Client: Which surface of the ribonuclease VapC does this nanobody cover? Here are the sequences.

Target: MTTFFDTNVLVYAVDAGDPVRKEIAIDRFARAIKDDTVALSTQVLQEFYNITTRKLKPPLSTREATSQISQLCAFDVVGATAESVVAAAELAQKHRLQWWDALILEAALRANADVLVSHDGQHGQRFGRLVVENPFHSS

Starting nanobody: QLQLVESGGGLVQAGGSMRLSCAASGSISNYYMGWHRQAPGKQRELVAAILVFAALYDDSVKGRFTISRDNTKNTVYLQMNSLKVEDTAVYYCARLLRYGGDADYWGQGTQVTVSS

Structure prediction before any mutation:
């Protein structure tokens, strides 16, 4: 099973200002490392660096953020191409997605993900065989 | 050429606690780091590993052991609580290629002995 992580889940995993969501994100990521193939995209790494160093409170240092994206490169990281941008635009139109969400979805589909783990989007939503999972969803 | 040196082992009574340290001669910030153990007559087994923000444990130690790291000191720790006689082993620090996978560097090991 291939599990793709959206940026917001990884940001929660380092967010000292939200310890509840931090623990949920860390536990979900740890389970995927143990049991699944973990996939990410270059966009996830780019957004992680930007958010954790410039928006998160307290921020990560640039040295720590660099160390974490370097470690995340141990997983399957799909890059963007001109073709992937066009494919994301088509997904955005087809599913009426916000642009940045469509880019993440396209990367998850191209990575052959079975699960897209994200705080955004509708828990349980399907895109072909891919299922969106919100690990913060209340039962 | 990375060198890993374990310390903190010794004799402890069952139910007790012990903290192991692993000092690395170079940066470990970008790597899986782990603790393995080898009991007499048994194969070496992974006990705990840490990568990025995730700590992973063998089921036999989950809830009792905690792996952590201090990248500014190039040091990895294993806090061992509620120790049992079956935790008696030589404990090795390792740099891992992946969770549950091969290590490319090993420490020399530190003995932990849990007496009843």
């Amino acid at each position: 099973m291939t599990t793709f992580f959206d940026t917001n889940v990884l940001v929660y995993a380092v967010d000292a200002g939200d310890p509840v969501r931090k623990e949920i994100a860390i536990d979900r990521f740890a389970r995927a490392i143990k049991d699944d193939t973990v996939a990410l995209s270059t966009q996830v790494l780019q957004e992680f660096y930007n958010i954790t160093t410039r928006k998160l409170k307290p921020p990560l240092s640039t040295r720590e953020a660099t160390s974490q994206i370097s470690q995340l490169c141990a997983f399957d990281v799909v890059g963007a191409t001109a073709e992937s941008v066009v494919a994301a635009a088509e997904l955005a139109q087809k599913h009426r997605l916000q642009w940045w969400d469509a880019l993440i979805l396209e990367a998850a589909l191209r990575a052959n993900a079975d699960v897209l783990v994200s705080h955004d989007g509708q828990h349980g939503q399907r895109f072909g065989r891919l299922v969106v999972e919100n690990p913060f969803h209340s039962s | 050429q990375l060198q890993l040196v374990e310390s903190g082992g010794g004799l402890v009574q069952a139910g007790g606690s012990m903290r192991l340290s692993c000092a690395a001669s170079g940066s470990i910030s970008n790597y899986y780091m782990g603790w393995h153990r080898q009991a007499p007559g048994k194969q070496r087994e992974l006990v705990a590993a840490i990568l990025v923000f995730a700590a992973l444990y063998d089921d036999s130690v989950k809830g009792r052991f905690t792996i952590s790291r201090d990248n500014t000191k190039n040091t990895v720790y294993l806090q061992m609580n509620s120790l049992k006689v079956e935790d008696t082993a030589v404990y090795y620090c390792a740099r891992l290629l992946r969770y549950g996978g091969d290590a490319d560097y090993w420490g020399q090991g530190t003995q932990v002995t849990v007496s009843s």

Consultant: It covers a mostly helical patch where hydrophobic target residues, including A13, V14, F29, I33, L72 and F75, lie beside the polar K34, Q68 and Q71. The binder's CDR2 sits on the hydrophobic part, CDR1 meets the helix carrying target S70 and Q71, and CDR3 and the framework reach target K34. Numbering is sequential along each chain and follows no antibody scheme. All the structures and outcomes here are computed, with nothing measured.

Client: What does L51I in CDR2 do?

Consultant: Computed binding goes up sharply, making this the best design so far. Leucine lies against target Q71 and F75. Isoleucine keeps only F75, which binder Y32 now touches too. The two side chains are equal in size, so the gain probably comes from shape: branching nearer the backbone may seat the loop better.

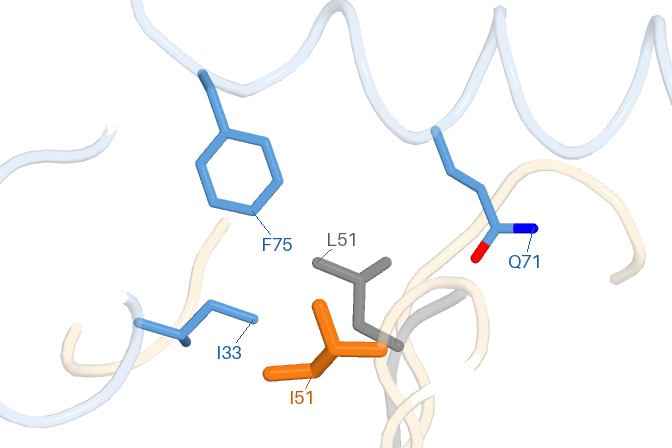
L51I is shown with the old side chain gray, the new one orange, and target I33, Q71 and F75 blue. Each close-up shows one of several predicted models, with close polar atoms joined by dashes; the text goes by what most predictions agree on, which may be fewer bonds.

Client: With I51 in place, what about A54W in the same loop?

Consultant: It is predicted to be very damaging. Alanine touches target A30, whereas tryptophan reaches A13, I26, F29 and L72. The binder shifts, so its V52 loses target L72 and its F53 loses target A13 and V14. The large ring seems to win its contacts by displacing its neighbours.

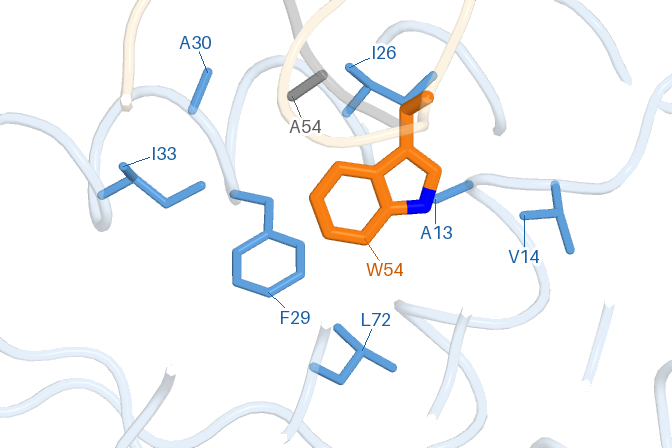
A54W is shown with target A13, I26, F29, A30 and L72.

Client: And Y31L+I51V+L56K?

Consultant: Predicted binding is greatly reduced. Binder Y31 in CDR1 has no steady contact, but I51 meets target F75 and L56 meets target A30 and I33. Trimming one hydrophobic side chain and charging another could both hurt, though the mutant has no reliable pose and the effects cannot be separated.

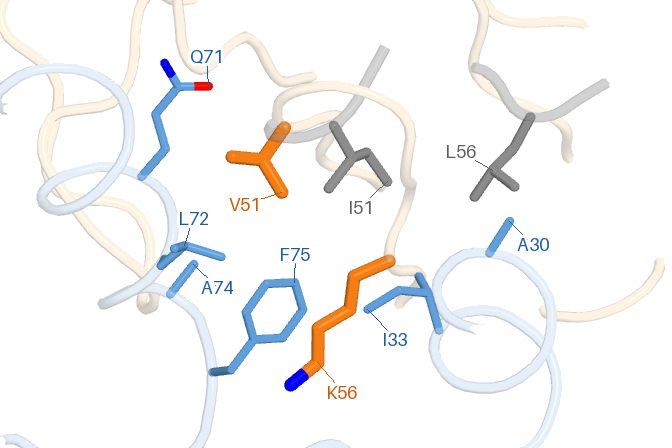
I51V and L56K appear with target A30, I33 and F75.

Client: How does V52Y in CDR2 fare?

Consultant: It is predicted to destabilize the complex severely. Valine nestles among target Q68, Q71 and L72, with a backbone hydrogen bond to Q71. The mutant cannot be placed with confidence, plausibly because tyrosine is too large for that space.

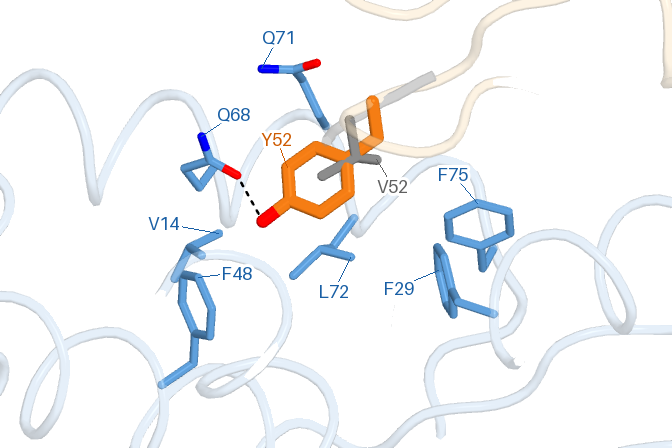
V52Y is drawn among target Q68, Q71 and L72.

Client: What about I51W?

Consultant: Computed binding goes down steeply. No dependable pose shows what replaces isoleucine's contact with target F75. Tryptophan is also hydrophobic, so its bulk is the likelier problem.

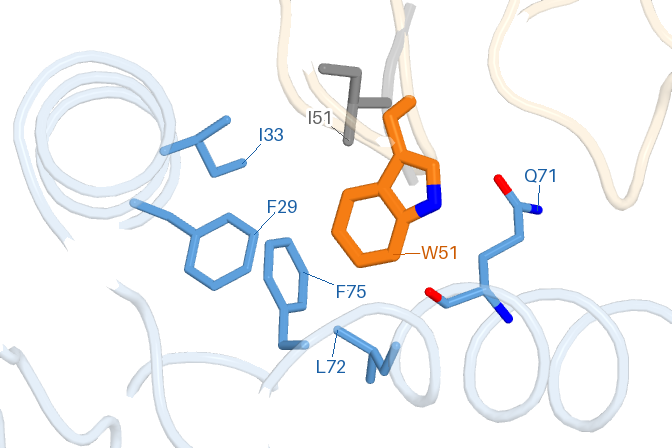
I51W is shown with target I33, L72 and F75.

Client: What happens with F53Y+L97K+Y99L?

Consultant: The combination is predicted to be highly damaging. In the best design so far, binder F53 rests against target A13, V14 and F29. In CDR3, Y99 meets target I33 and K34, while L97 has no steady partner. The mutant's placement is uncertain, and this result alone cannot single out a mutation.

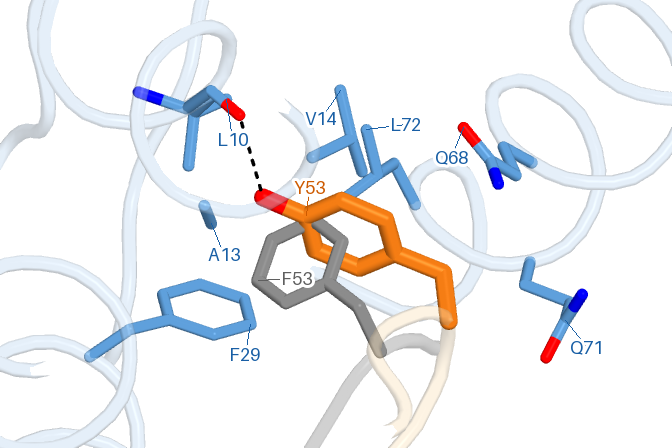
F53Y appears with target A13, V14 and F29.

Client: And I51P?

Consultant: Predicted binding is much reduced, with no trustworthy pose. Proline restricts the backbone and removes its amide hydrogen, which may distort the loop as well as giving up isoleucine's fit against target F75.

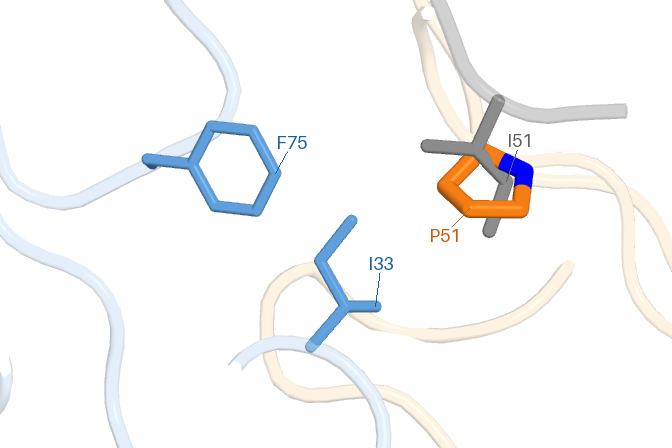
I51P is drawn beside target I33 and F75.

Client: What does Y99L do alone?

Consultant: Computed binding goes down. Leucine keeps target I33 but loses K34. Elsewhere, binder F53 gains target L10 and binder Y32 loses target F75. Tyrosine's longer, flat side chain may be better at covering both the isoleucine and the lysine's hydrocarbon stem.

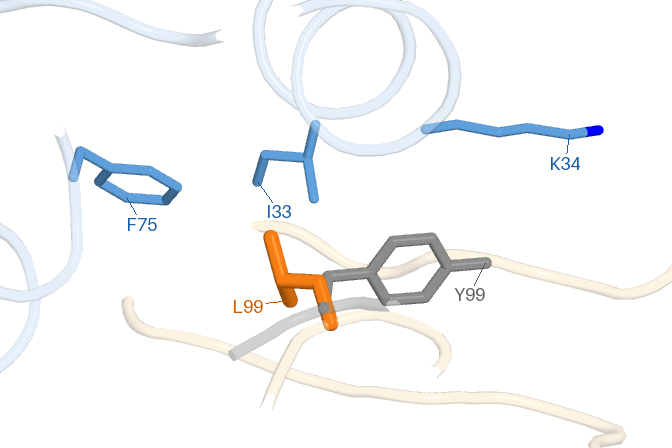
Y99L is shown with target I33, K34 and F75.

Client: How about Y31S+I51Y+F53V?

Consultant: Together they are predicted to destabilize the complex greatly. They enlarge the side chain facing target F75 and shrink the one facing target A13, V14 and F29, besides changing a CDR1 residue with no steady contact. Either CDR2 mutation could spoil the fit, but there is no convincing pose to inspect.

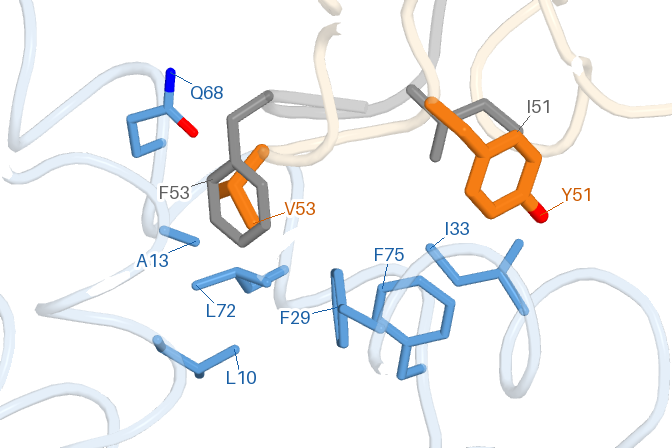
I51Y and F53V appear with target A13, F29, I33 and F75.

Client: And F53Y by itself?

Consultant: Computed binding drops a long way, and the binder has no clear placement. Tyrosine adds only a hydroxyl, but target A13, V14 and F29 offer no side chain to hydrogen-bond with it. Burying that group is probably costly, and this mutation could be enough to explain the earlier triple mutant containing it.

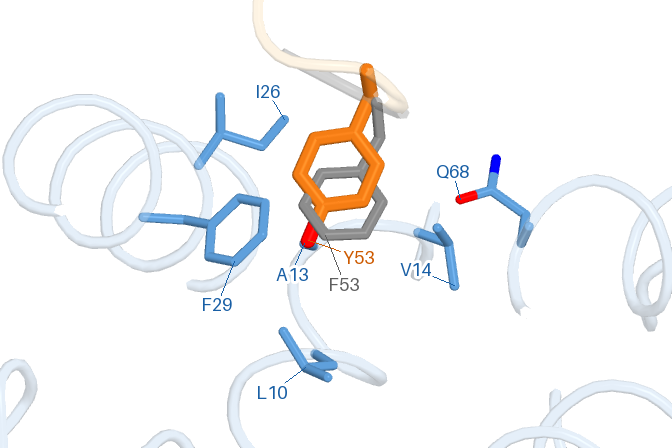
F53Y is drawn with target L10, A13, V14 and F29.

Client: What about A54L?

Consultant: It is predicted to be tolerated, with binding essentially unchanged, so alanine stays. Leucine keeps target A30 and adds I26 and F29, while binder F53 gains target Q68 and binder Y32 loses target F75. There appears to be room for leucine, unlike tryptophan, but the extra contacts bring no net benefit.

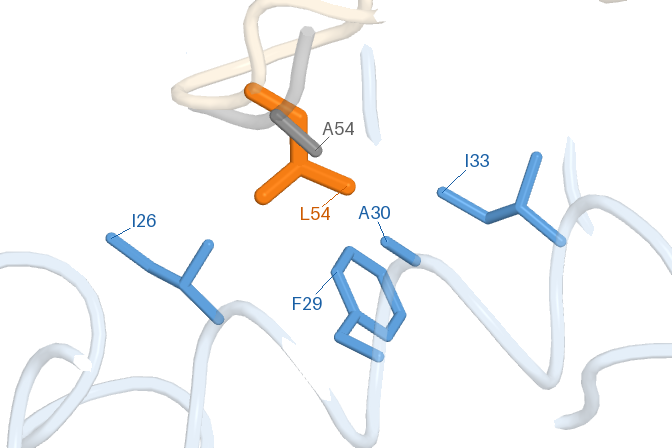
A54L is shown with target I26, F29 and A30.

Client: How does V52E do?

Consultant: It is predicted to be severely damaging. No reliable pose emerges, but glutamate would bring a charge to where valine lies against target L72, and stripping water from a charge is expensive.

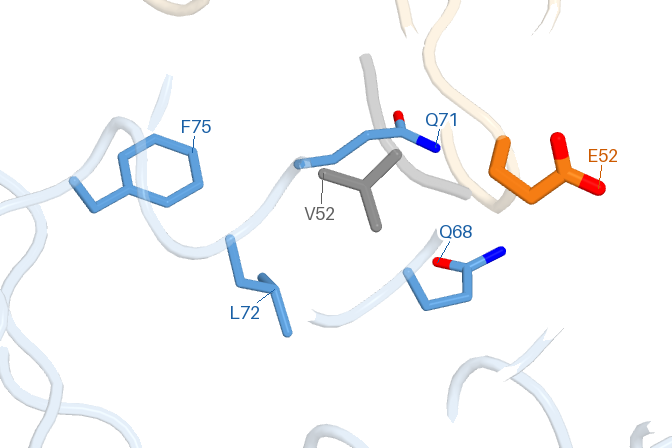
V52E appears among target Q68, Q71 and L72.

Client: What does N30I in CDR1 do?

Consultant: Predicted binding is improved, and L51I+N30I becomes the best design so far. Both side chains lean on target S70, and binder Y32 loses target F75, so the contacts do not explain the gain. Isoleucine may simply be easier to bury than a polar amide.

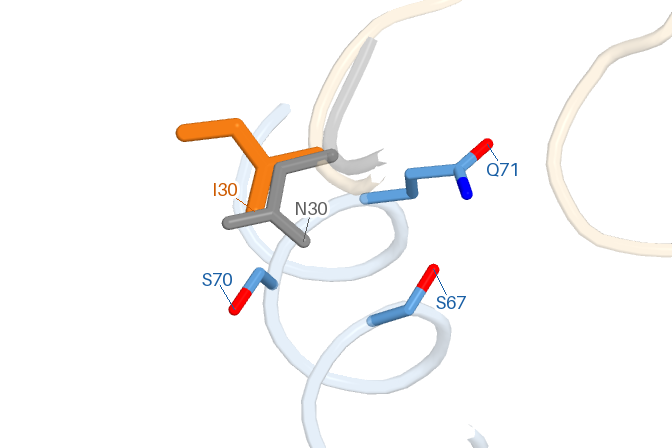
N30I is drawn with target S67, S70 and Q71.

Client: On that background, what about V52S?

Consultant: Computed binding goes down heavily. Valine here touches target F29, Q68, Q71 and L72. Serine keeps the backbone hydrogen bond to Q71 and adds a hydrogen bond to Q68, while binder F53 gains target L10. These apparently cannot repay the loss of valine's packing.

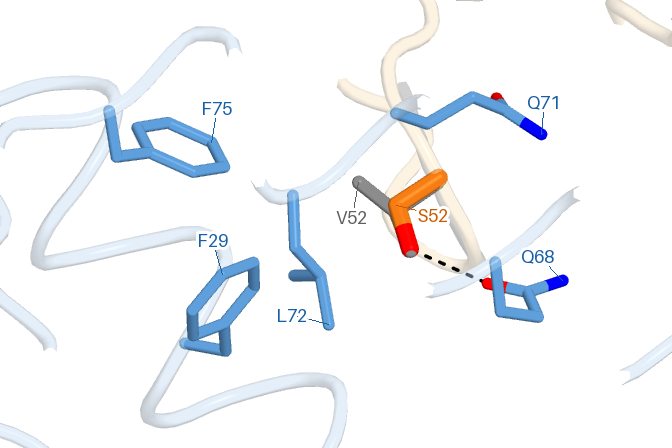
V52S is shown with target F29, Q68, Q71 and L72.

Client: And I30T+F53Y+L56F?

Consultant: Predicted binding is sharply reduced, leaving the pose unresolved. The mutations alter the binder's contacts with target S70 at position 30, with A13, V14 and F29 at position 53, and with A30 and K34 at position 56. F53Y is a likely culprit given its earlier result, while the other two cannot be judged separately.

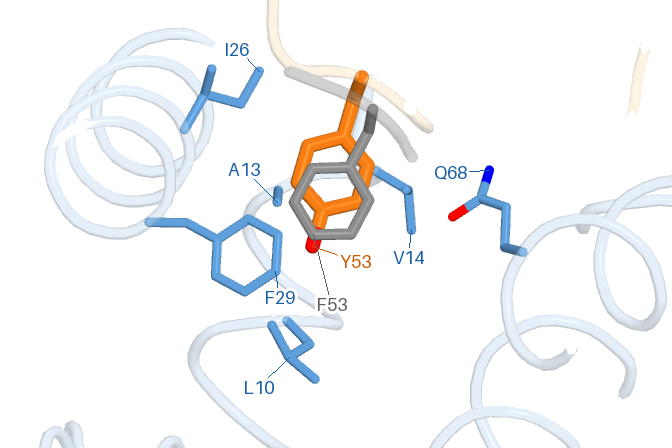
F53Y appears beside target A13, V14, I26 and F29.

Client: What about V52T?

Consultant: It is predicted to destabilize the complex strongly. Threonine holds on to target Q71 and L72, including the backbone hydrogen bond, but loses F29 and Q68. It has nearly valine's shape, with a hydroxyl replacing a methyl, which suggests that this site needs nonpolar character as well as the proper size.

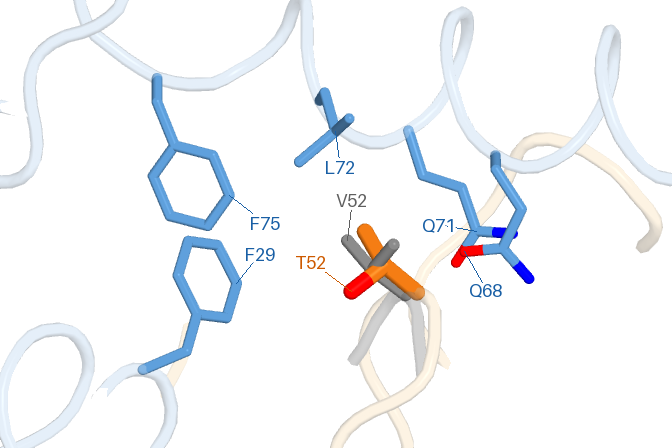
V52T is drawn among target F29, Q68, Q71 and L72.

Client: How does Y57E in CDR2 fare?

Consultant: Computed binding goes down. Either side chain only grazes target K34, and binder Y32 regains target F75, so the contacts leave the loss unexplained. Placing an acid near that lysine yields no salt bridge here.

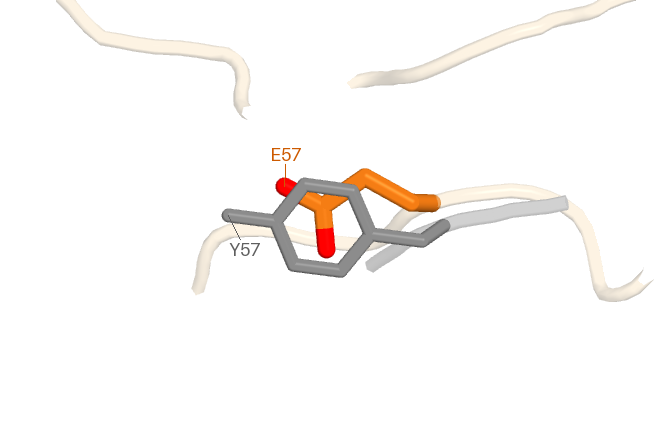
Y57E is shown with no target residue near enough to draw.

Client: What happens with Y32N+A55P+L96I?

Consultant: The set is predicted to be advantageous and is carried forward. In CDR1, N32 keeps tyrosine's contact with target Q71 and the hydrogen bond to its backbone, but gives up target A74. Binder positions 55 in CDR2 and 96 in CDR3 make no steady contact before or after.

Elsewhere, binder I51 gains contact with target F75, and binder Y57 forms a backbone hydrogen bond to target K34. Hydrogen bonds from the binder's V52 backbone to target Q71 and from binder N71 to target S67 disappear. The loops may settle differently, but no single mutation can take the credit.

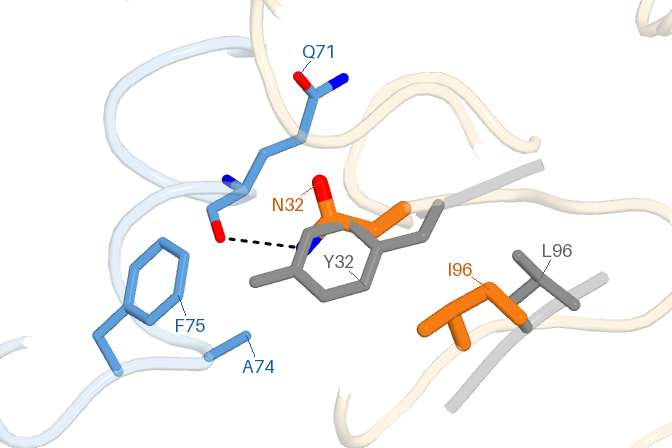
Y32N and L96I appear with target Q71, A74 and F75.

Client: Which design is best overall?

Consultant: It is N30I+Y32N+L51I+A55P+L96I, with a confidently modelled interface and predicted binding far above that of the start.

Its sequence is: QLQLVESGGGLVQAGGSMRLSCAASGSISIYNMGWHRQAPGKQRELVAAIIVFAPLYDDSVKGRFTISRDNTKNTVYLQMNSLKVEDTAVYYCARILRYGGDADYWGQGTQVTVSS

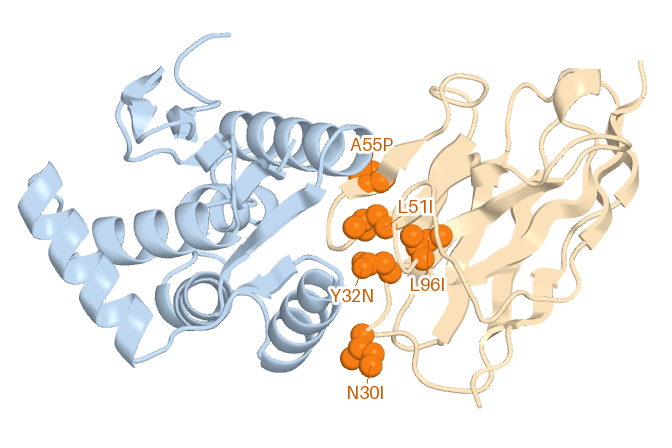
The whole final complex shows the target in pale blue and the binder in pale orange, with side chains that differ from the start as orange spheres.

Client: So what does this target want from a binder?

Consultant: The predictions favor a closely fitted, hydrophobic CDR2. That means isoleucine at 51 against target I33 and F75, valine at 52 among target F29, Q68, Q71 and L72, and phenylalanine at 53 against target A13, V14 and F29.

Around that core, they favor isoleucine over asparagine at binder position 30, and tyrosine over leucine at 99. The best design also keeps L56 over target A30, I33 and K34, a salt bridge from framework D59 to target K34, and hydrogen bonds from binder S29 and N32 to target Q71.

They argue against tryptophan or proline at 51, polar, charged or bulky side chains at 52, tyrosine at 53, tryptophan at 54 and glutamate at 57. In the core, even one hydroxyl can cost a great deal of predicted binding.